# Antibody Fv against a family 13 glycosyl hydrolase domain: interface notes

## How the starting design sits

The target is a glycosyl hydrolase family 13 catalytic domain-containing protein, possibly one domain of a longer chain. The binder is an antibody Fv with a heavy chain (HC) and a light chain (LC). Structures and binding outcomes on this page are all computed, not measured, and any of them could be mistaken.

Target sequence: MTVTYTWWKDATVYQVWPASYKDSNGDGVGDIPGILSTLDYIKSLGIDVIWLSPMYDSPQDDMGYDISDYENVYPKYGTLEDMDKLISEVHSRGMKLILDLVINHTSSEHKWFKESRSSKSNPKRDWYIWKPPKYDAEGNRHPPNNWGSYFSGSAWKYDEATDEYYLHLFAESQPDLNWENEETRNAIYDSALSFSVQEGY

Starting design, HC then LC: VH: QVQLVQSGAEVKKPGSSVKVSCKASGYSTTYGRINWVRQAPGQGLEWMGRIKADNGGTDYNGKFKGRVTITADKSTSTAYMELSSLRSEDTAVYYCARELILAKVMLYWGQGTLVTVSS VL: DIVMTQTPLSLPVTPGEPASISCRSSKSLENSAGYNLLYWYLQKPGQSPQLLIYQASKRFSGVPDRFSGSGSGTDFTLKISRVEAEDVGVYYCAQQLQGSSTFGGGTKVEIK

Predicted complex (target, then binder):
Amino acid sequence: MTVTYTWWKDATVYQVWPASYKDSNGDGVGDIPGILSTLDYIKSLGIDVIWLSPMYDSPQDDMGYDISDYENVYPKYGTLEDMDKLISEVHSRGMKLILDLVINHTSSEHKWFKESRSSKSNPKRDWYIWKPPKYDAEGNRHPPNNWGSYFSGSAWKYDEATDEYYLHLFAESQPDLNWENEETRNAIYDSALSFSVQEGY
Amino acid sequence: QVQLVQSGAEVKKPGSSVKVSCKASGYSTTYGRINWVRQAPGQGLEWMGRIKADNGGTDYNGKFKGRVTITADKSTSTAYMELSSLRSEDTAVYYCARELILAKVMLYWGQGTLVTVSS
Amino acid sequence: DIVMTQTPLSLPVTPGEPASISCRSSKSLENSAGYNLLYWYLQKPGQSPQLLIYQASKRFSGVPDRFSGSGSGTDFTLKISRVEAEDVGVYYCAQQLQGSSTFGGGTKVEIK
């Protein structure tokens, strides 16, 4: 009788935050070479999966969850070559590496948002959630509704260039993606697929 | 640092086959894609195909699809390219090139293997 | 298949002067995420190709800042702000948008 083993149900996961784990070059920030130097230790703990918190290029307003480039590594953590070595060395020890893929929002520094913000007619306008202002009886400008951000204040930020508000359920530097837009979904899939091989996918 | 070391130069007769090896050294390269690219004397680079080392999946340039077979051996970190039914116009330097896993760019190149096809 | 056309085929340059190489593709190289999957390689005499630029404009680690890539869609340019003797060789653009890869015909840069 053949028994199908579902390995992820029994897997031991070890989460690593690059910034705080191990500093290899003395700059006060943990880095990928630092993680590399500890892989034998992590293996000795009986770990099956390393869950790496975001290491993508980011202004670092939210510990790396404010991603500005899904196709690059945040420079203080290391290089694409460092990630290539990390992936290989994790796998050579019989472990798997899962990269944290943040897909609800991007950084306001992301090229998609810069294009979306540039004009109401930009093809990427609908990749984010934009709404016109509301006005009261005295003519004062207000957000489209009273939604609050998870961090504080309104979930809406006014953009003077186009006279509209964009949605940010998190920080103002983290505009929300419009998942109802097919092009947005495809762009995320194209970005996520470029990283999918390192997740053991 | 990853290095790709290819097998030595070969002289072959028309109609025969050649199998070129490409061994990765340094850290393990069992994940990622290995490409094969050739360059005839005085000519440009011509992509032949690639293999995804993790699952063995291949893509071939249609020009070569009937004659080229790309394989990999994970246990030895070695990729192979076999070209059959050789012709004089197959005389070229054959390169292997490994992509970076994240950027999918051919970063690590072998030294090249000259294959000469002559009677 | 995507056809890659490089111009010029030969580019003699006076040392210290700028150089510019054009690459055109028969189809847009921009993926759904807005990344241009266009790459620049240099093959120095007697050597294997080496990567200069990835994703149209991103300079690879260790590549001198006199090299820059630009362009999007179907039209791309590699610039060398000040050519040095070590920059001689054949430059190739390449695409990896679809299941196959395609190289341009090459541009030979040489000192005149």

Binder residues carry the label HC or LC and are numbered straight along each chain; residues without a label belong to the target.

The starting design lies across a target helix running from L80 to H91. HC Y27, in CDR-H1, hydrogen-bonds to D84, and HC R98, in CDR-H3, forms a salt bridge with the same residue. Further along CDR-H3, HC L102 sits against M83, I87 and F195. On the other side, CDR-L1 reaches a second helix at N186, A187 and D190, while LC Y35 and LC K58 meet D69 in a loop. Much of this surface is acidic, with greasy side chains between the charges.

## HC loops over the D84 helix

The first design carries HC I101Q, in CDR-H3. I101 hydrogen-bonds to D84 through its backbone and rests on D84, I87 and V197. The replacement is predicted to bind about as well, so the parent sequence stays as it is. Q101 keeps the backbone bond, adds side-chain hydrogen bonds to D84 and S88, and lets go of V197. The polar gains probably just offset the lost greasy contact.

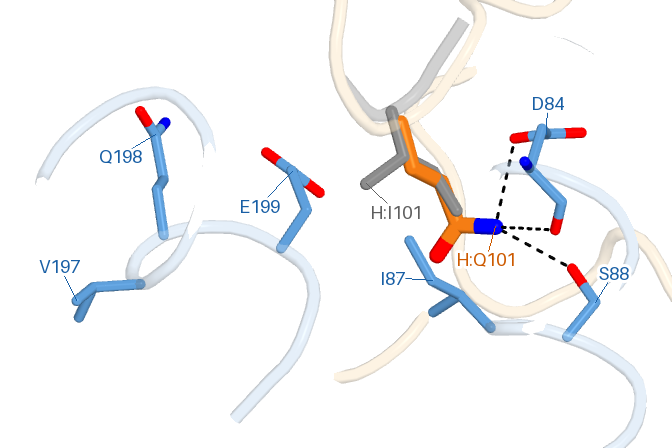
HC I101Q with target residues D84, I87, S88, V197, Q198 and E199; the old side chain is gray, the new one orange and the target blue. These views use one predicted model apiece and draw its polar contacts as dashes; only those that persist from model to model count as bonds in the text.

The next design combines HC I101S + LC A33F. I101 has the contacts just described; A33, in CDR-L1, makes a backbone hydrogen bond to W112 and touches A187. The pair is expected to be a weaker binder, and the parent sequence is kept. The model places neither new side chain reliably, so its contacts explain little. S101 offers less greasy surface and F33 is much bulkier than alanine, but the two effects cannot be separated.

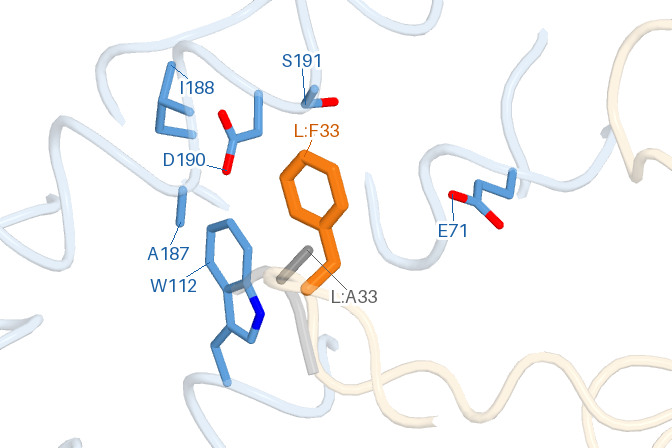
LC A33F with target residues E71, W112, A187, I188, D190 and S191.

HC S28E + HC Y31N changes two CDR-H1 positions. S28 makes a backbone hydrogen bond to S88, and Y31 lies against H91. Predicted binding is essentially unchanged, and the parent sequence stands. E28 keeps the backbone bond, while N31 hydrogen-bonds to H91. One modest contact with H91 seems to stand in for another.

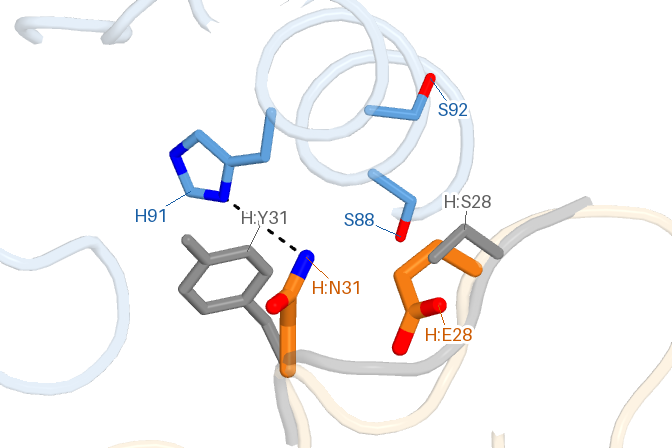
HC Y31N and HC S28E with target residues S88, H91 and S92.

HC Y27F + HC L102S touches both CDR-H1 and CDR-H3. Y27 hydrogen-bonds to D84 and packs on D84, K85 and S88; L102 covers M83, I87 and F195. This design is predicted to bind worse, so it is not carried forward. Neither new residue has a dependable position in the model. Phenylalanine lacks the hydroxyl of tyrosine, and serine is a small polar group facing a greasy patch; either loss, or both, could matter.

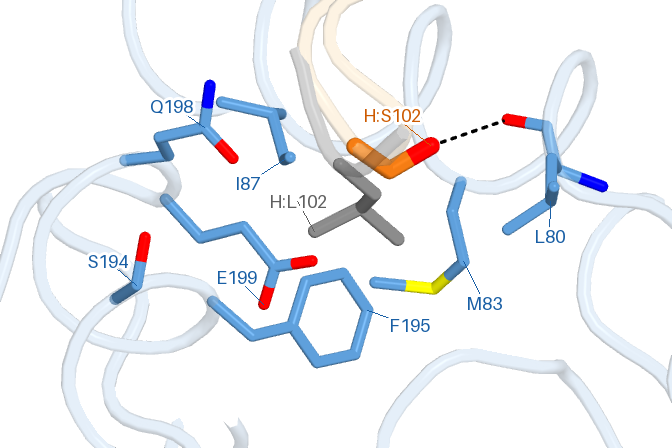
HC L102S with target residues L80, M83, I87, S194, F195, Q198 and E199.

HC Y31N is now tried alone, replacing the tyrosine that rests on H91. It is expected to bind neither better nor worse, and the parent sequence remains. N31 hydrogen-bonds to H91. Elsewhere, LC S61 gains a hydrogen bond to E81 while LC S32 loses its backbone bond to D190. The likely reading is that trading an aromatic contact for a polar one costs little here.

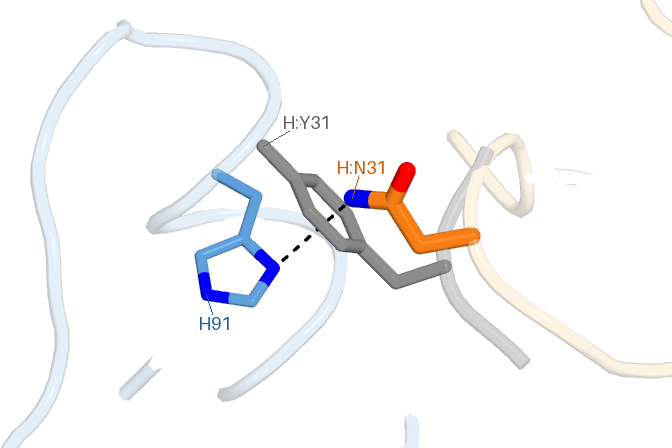
HC Y31N with target residue H91.

HC L100Y + LC F60S alters CDR-H3 and CDR-L2 together. L100 packs on E81 and D84, and F60 also leans on E81. The design is expected to be a weaker binder and is dropped. The modelled positions of both new residues are too uncertain to read contacts from. F60S removes an aromatic surface and L100Y adds a larger ring, but which one does the harm is unknown.

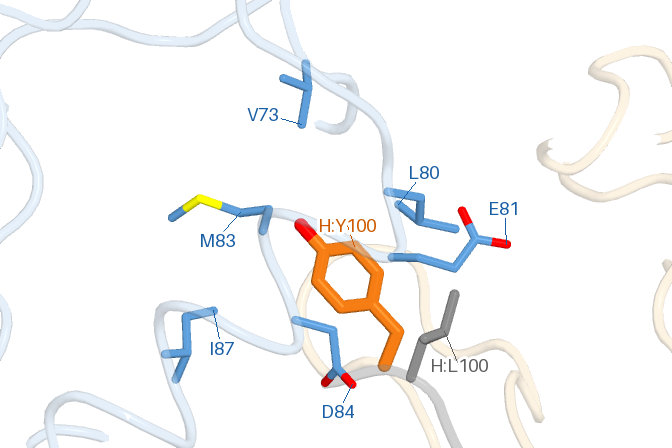
HC L100Y with target residues V73, L80, E81, M83, D84 and I87.

## CDR-L1 beside D190

HC G57D + LC S32R pairs a CDR-H2 position with one in CDR-L1. G57 has no steady contact with the target; S32 touches N186 and hydrogen-bonds to D190 through both backbone and side chain. Together they are predicted to bind better, and this becomes the new parent sequence. D57 still makes no steady contact. R32 keeps the backbone bond, hydrogen-bonds to N186 and forms a salt bridge with D190. A positive charge beside an acidic residue is the more visible explanation, though the pair is never split.

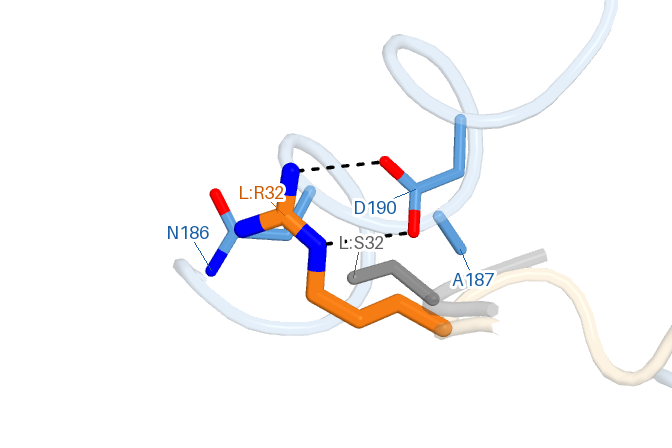
LC S32R with target residues N186, A187 and D190.

## HC 102 and its neighbors

HC L102F enlarges the CDR-H3 side chain that sits on M83, I87 and F195. As a single replacement, it is predicted to bind better, and it joins the parent sequence. F102 now packs on M55, Y56, E71, N72, L80, M83, L99 and F195. HC K52 also gains a hydrogen bond to the backbone of Q198, and HC R98 one to S88, while HC D54 comes close to the like-charged E199. The larger aromatic surface probably fills this mostly greasy site better than leucine does.

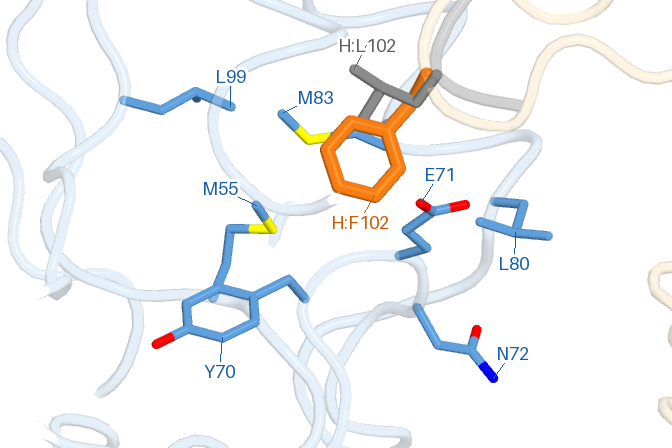
HC L102F with target residues M55, Y70, E71, N72, L80, M83 and L99.

HC Y31A + HC I101Q revisits two positions. Y31 rests on H91; I101 makes its backbone bond to D84 and packs on I87. The design is expected to be a stronger binder, and both replacements are carried forward. A31 has no steady contact. Q101 gains side-chain hydrogen bonds to D84 and S88 and a backbone bond to Q198, and HC F102 now also touches V73. Polar contacts at 101 may help, but the gain belongs to the pair: I101Q alone made no difference in the starting sequence.

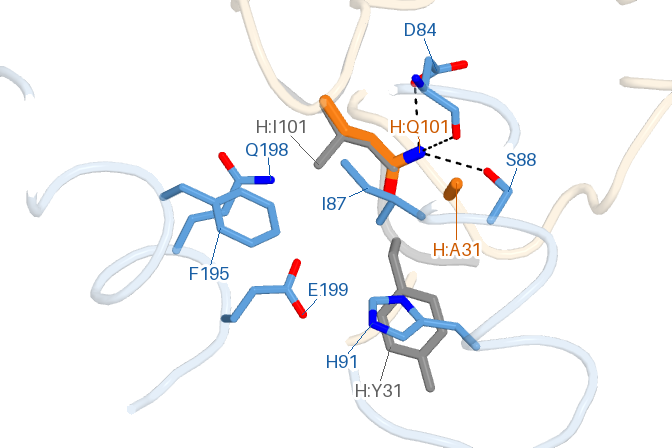
HC I101Q and HC Y31A with target residues D84, I87, S88, H91, F195, Q198 and E199.

## The loop at D69 and E71

HC L100G + HC A103N + LC Y35R changes three positions at once. L100 packs on L80 and D84, A103 on L80, and Y35 hydrogen-bonds to D69 and packs on E71. The trio is predicted to bind better and becomes the parent sequence. G100 has only a slight contact with D84. N103 stays on L80 and hydrogen-bonds to the backbone of E71, while R35 forms salt bridges with D69 and E71. LC Y54 also gains a hydrogen bond to N72. Opposite charges suit this acidic loop, but no single replacement can claim the gain.

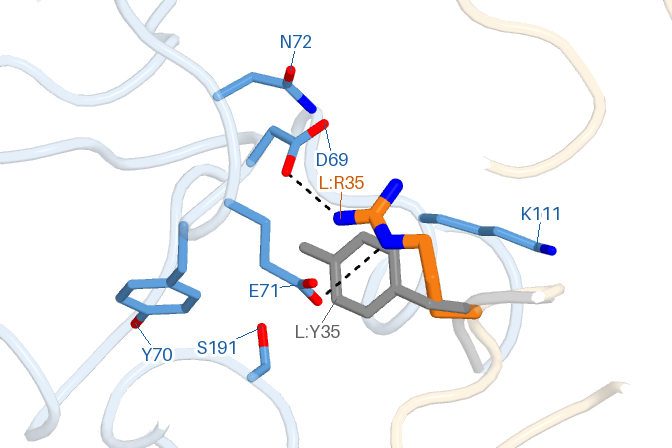
LC Y35R with target residues D69, Y70, E71, N72, K111 and S191.

HC Q101I + HC F102I puts isoleucine at two adjoining positions. Q101 hydrogen-bonds to D84 and S88; F102 spans M55, Y56, E71, N72, V73, M83, L99 and F195. The result is predicted to bind much worse, so the parent sequence is retained. I101 keeps only the backbone bond to D84, along with packing on D84, I87 and E199. I102 reaches just L80, M83, I87 and F195. Losing the aromatic ring's wide coverage is a plausible cause, though the polar losses at 101 come with it.

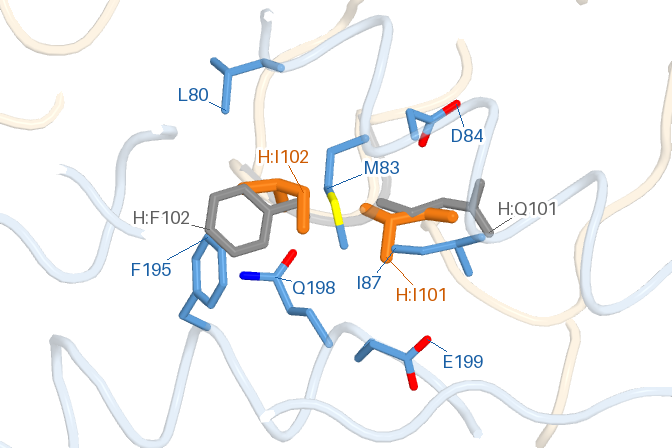
HC F102I and HC Q101I with target residues L80, M83, D84, I87, F195, Q198 and E199.

HC N103Q + LC K58Q lengthens one side chain and neutralizes another. N103 hydrogen-bonds to the backbone of E71 and rests on L80; K58, in CDR-L2, forms a salt bridge with D69. Computed binding holds level, and the parent sequence does not change. Q103 repeats both contacts of N103, whereas Q58 only grazes N72. The salt bridge from LC R35 to D69 may make up for the missing lysine charge.

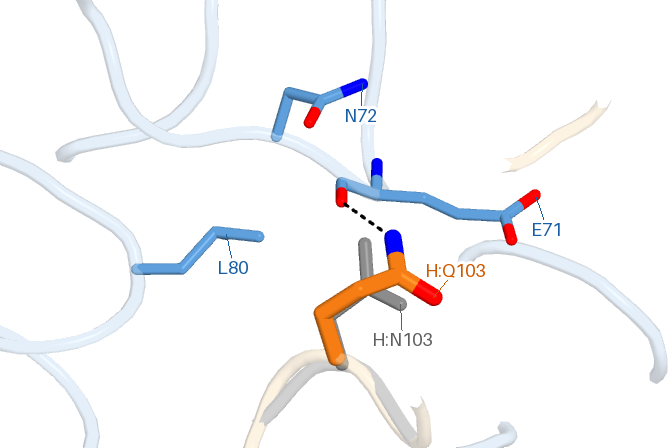
HC N103Q with target residues E71, N72 and L80.

HC Y27Q + HC F102Q replaces two aromatic residues with glutamine. Y27 hydrogen-bonds to D84 and packs on K85 and S88; F102 has the broad contacts already listed. This design is expected to be a far weaker binder and is set aside. Q27 keeps only K85, and Q102 only M83, I87 and F195. HC N103 also loses both E71 and L80. A polar side chain is probably a poor match for the greasy 102 site, but the change at 27 may share the blame.

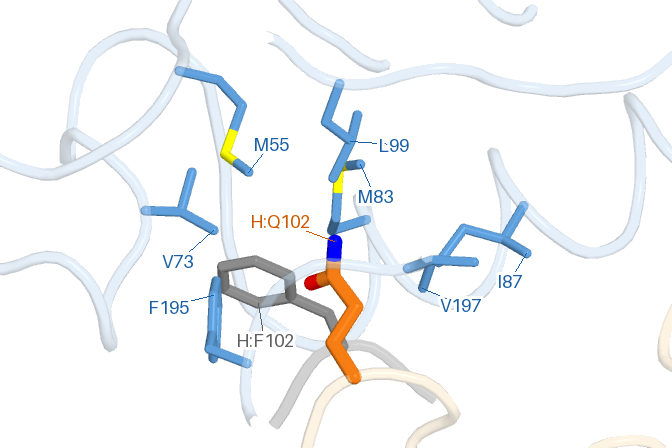
HC F102Q with target residues M55, V73, M83, I87, L99, F195 and V197.

LC R35Y restores tyrosine in CDR-L1, where R35 forms salt bridges with D69 and E71. The replacement is predicted to make no real difference, and the parent sequence keeps its arginine. Y35 hydrogen-bonds to D69 and to the backbone of E71 and packs on both residues, while LC R32 loses its backbone bond to D190. Tyrosine's hydrogen bonds and ring seem to serve about as well as the charge.

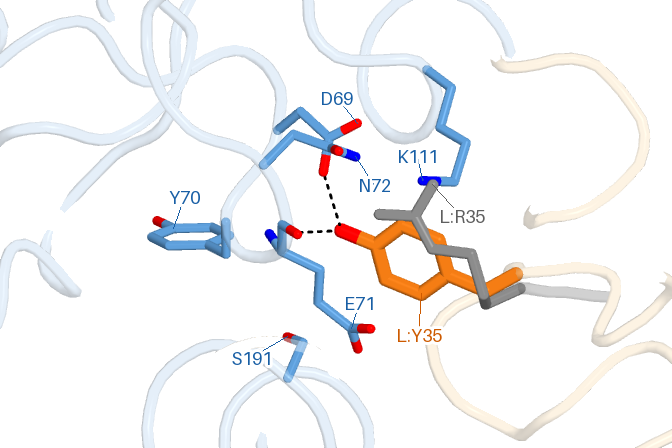
LC R35Y with target residues D69, Y70, E71, N72, K111 and S191.

## HC 101, HC 103 and CDR-L1

HC Q101M + LC N31S alters the residue bonded to D84 and S88, along with a CDR-L1 residue that has only a faint contact with D190. It is predicted to bind worse, and the parent sequence stays. M101 retains the backbone bond to D84 and packs on D84, I87 and S88; S31 has no steady contact. Loss of the polar side chain at 101 is the likelier reason, though the pair is not separated.

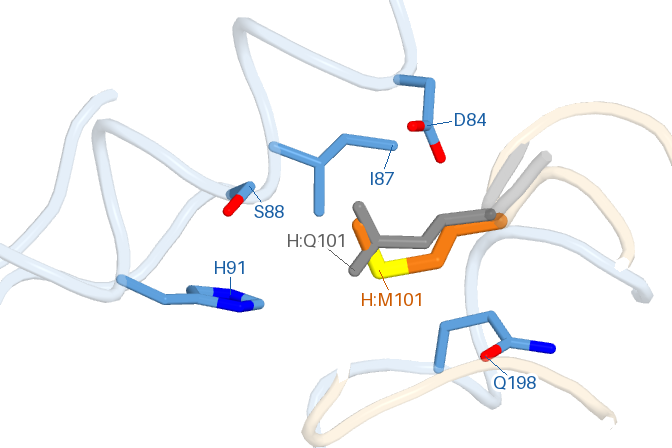
HC Q101M with target residues D84, I87, S88, H91 and Q198.

LC R32P + LC A33P + LC Y54L changes three LC positions. R32 holds D190 and N186, A33 bonds to W112 through its backbone and touches A187, and Y54, a framework residue, hydrogen-bonds to N72 and packs on N72 and L80. Expected binding is far weaker, and none of the three is kept. The model gives no trustworthy placement for the new residues. Proline cannot carry arginine's charge, and leucine cannot hydrogen-bond through its side chain, but the share of each is unknown.

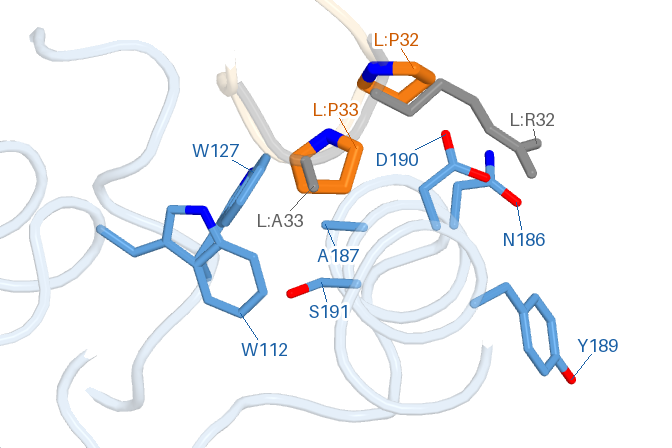
LC R32P and LC A33P, laid onto the parent pose, with target residues W112, W127, N186, A187, Y189, D190 and S191.

HC Q101N + HC N103F shortens one CDR-H3 side chain and puts a ring at another position. Q101 bonds to D84 and S88; N103 bonds to the backbone of E71 and rests on L80. The design is predicted to bind far worse, and the parent sequence is unchanged. N101 still bonds to D84 but loses S88, and F103 packs on L80 without the E71 bond. HC Y27 and HC R98 both lose their polar contacts with D84. The shared loss of polar contacts is a reasonable explanation, with no way to divide it between the two.

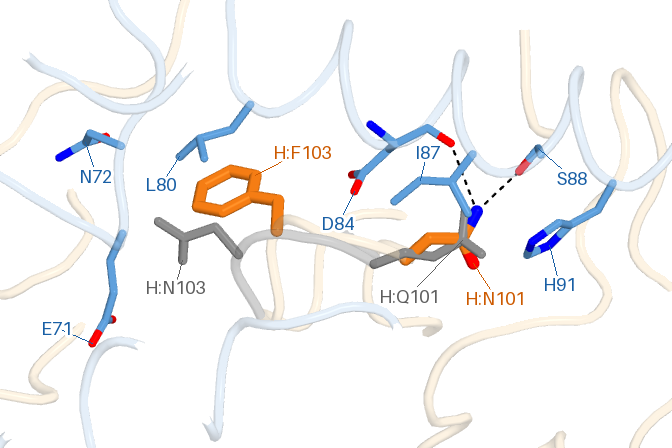
HC Q101N and HC N103F with target residues E71, N72, L80, D84, I87, S88 and H91.

## The resulting sequence

The best design overall is the parent sequence set by HC L100G + HC A103N + LC Y35R, which also carries the earlier gains. It is predicted to be a far stronger binder than the starting design.

Best design, HC then LC: VH: QVQLVQSGAEVKKPGSSVKVSCKASGYSTTAGRINWVRQAPGQGLEWMGRIKADNGDTDYNGKFKGRVTITADKSTSTAYMELSSLRSEDTAVYYCAREGQFNKVMLYWGQGTLVTVSS VL: DIVMTQTPLSLPVTPGEPASISCRSSKSLENRAGRNLLYWYLQKPGQSPQLLIYQASKRFSGVPDRFSGSGSGTDFTLKISRVEAEDVGVYYCAQQLQGSSTFGGGTKVEIK

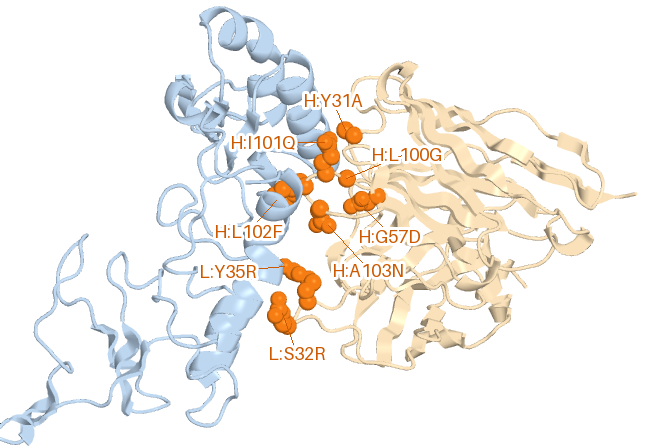
The whole final complex, with the target pale blue, the binder pale orange and the side chains that differ from the start as orange spheres.

## What this target wants from a binder

The predictions favor a large aromatic side chain at HC 102, over the greasy site formed by M83, L99, F195 and their neighbors. This is the clearest lesson: L102F improves predicted binding by itself, while serine, isoleucine and glutamine there all appear in weaker designs, each with a second change.

Beside it, HC 101 does best with glutamine, which reaches D84 and S88. The doubt is that glutamine alone equals isoleucine in the starting sequence. HC 103 accepts asparagine or glutamine, both bonded to the E71 backbone; phenylalanine appears only in a much weaker pair. HC Y27 is worth keeping for D84, although both of its replacements come with a change at 102.

On the LC side, the acidic residues invite positive charge or hydrogen bonds. Arginine at 32 suits D190 and N186, while 35 takes arginine or tyrosine equally well against D69 and E71. LC 33 is best left small, since phenylalanine and proline both occur in weaker combinations. HC 31 is forgiving, and losing the lysine at LC 58 seems tolerable while R35 is present.

What to avoid is a small or polar residue at HC 102, a purely greasy one at HC 101 once F102 is in place, and proline in CDR-L1 where it meets D190.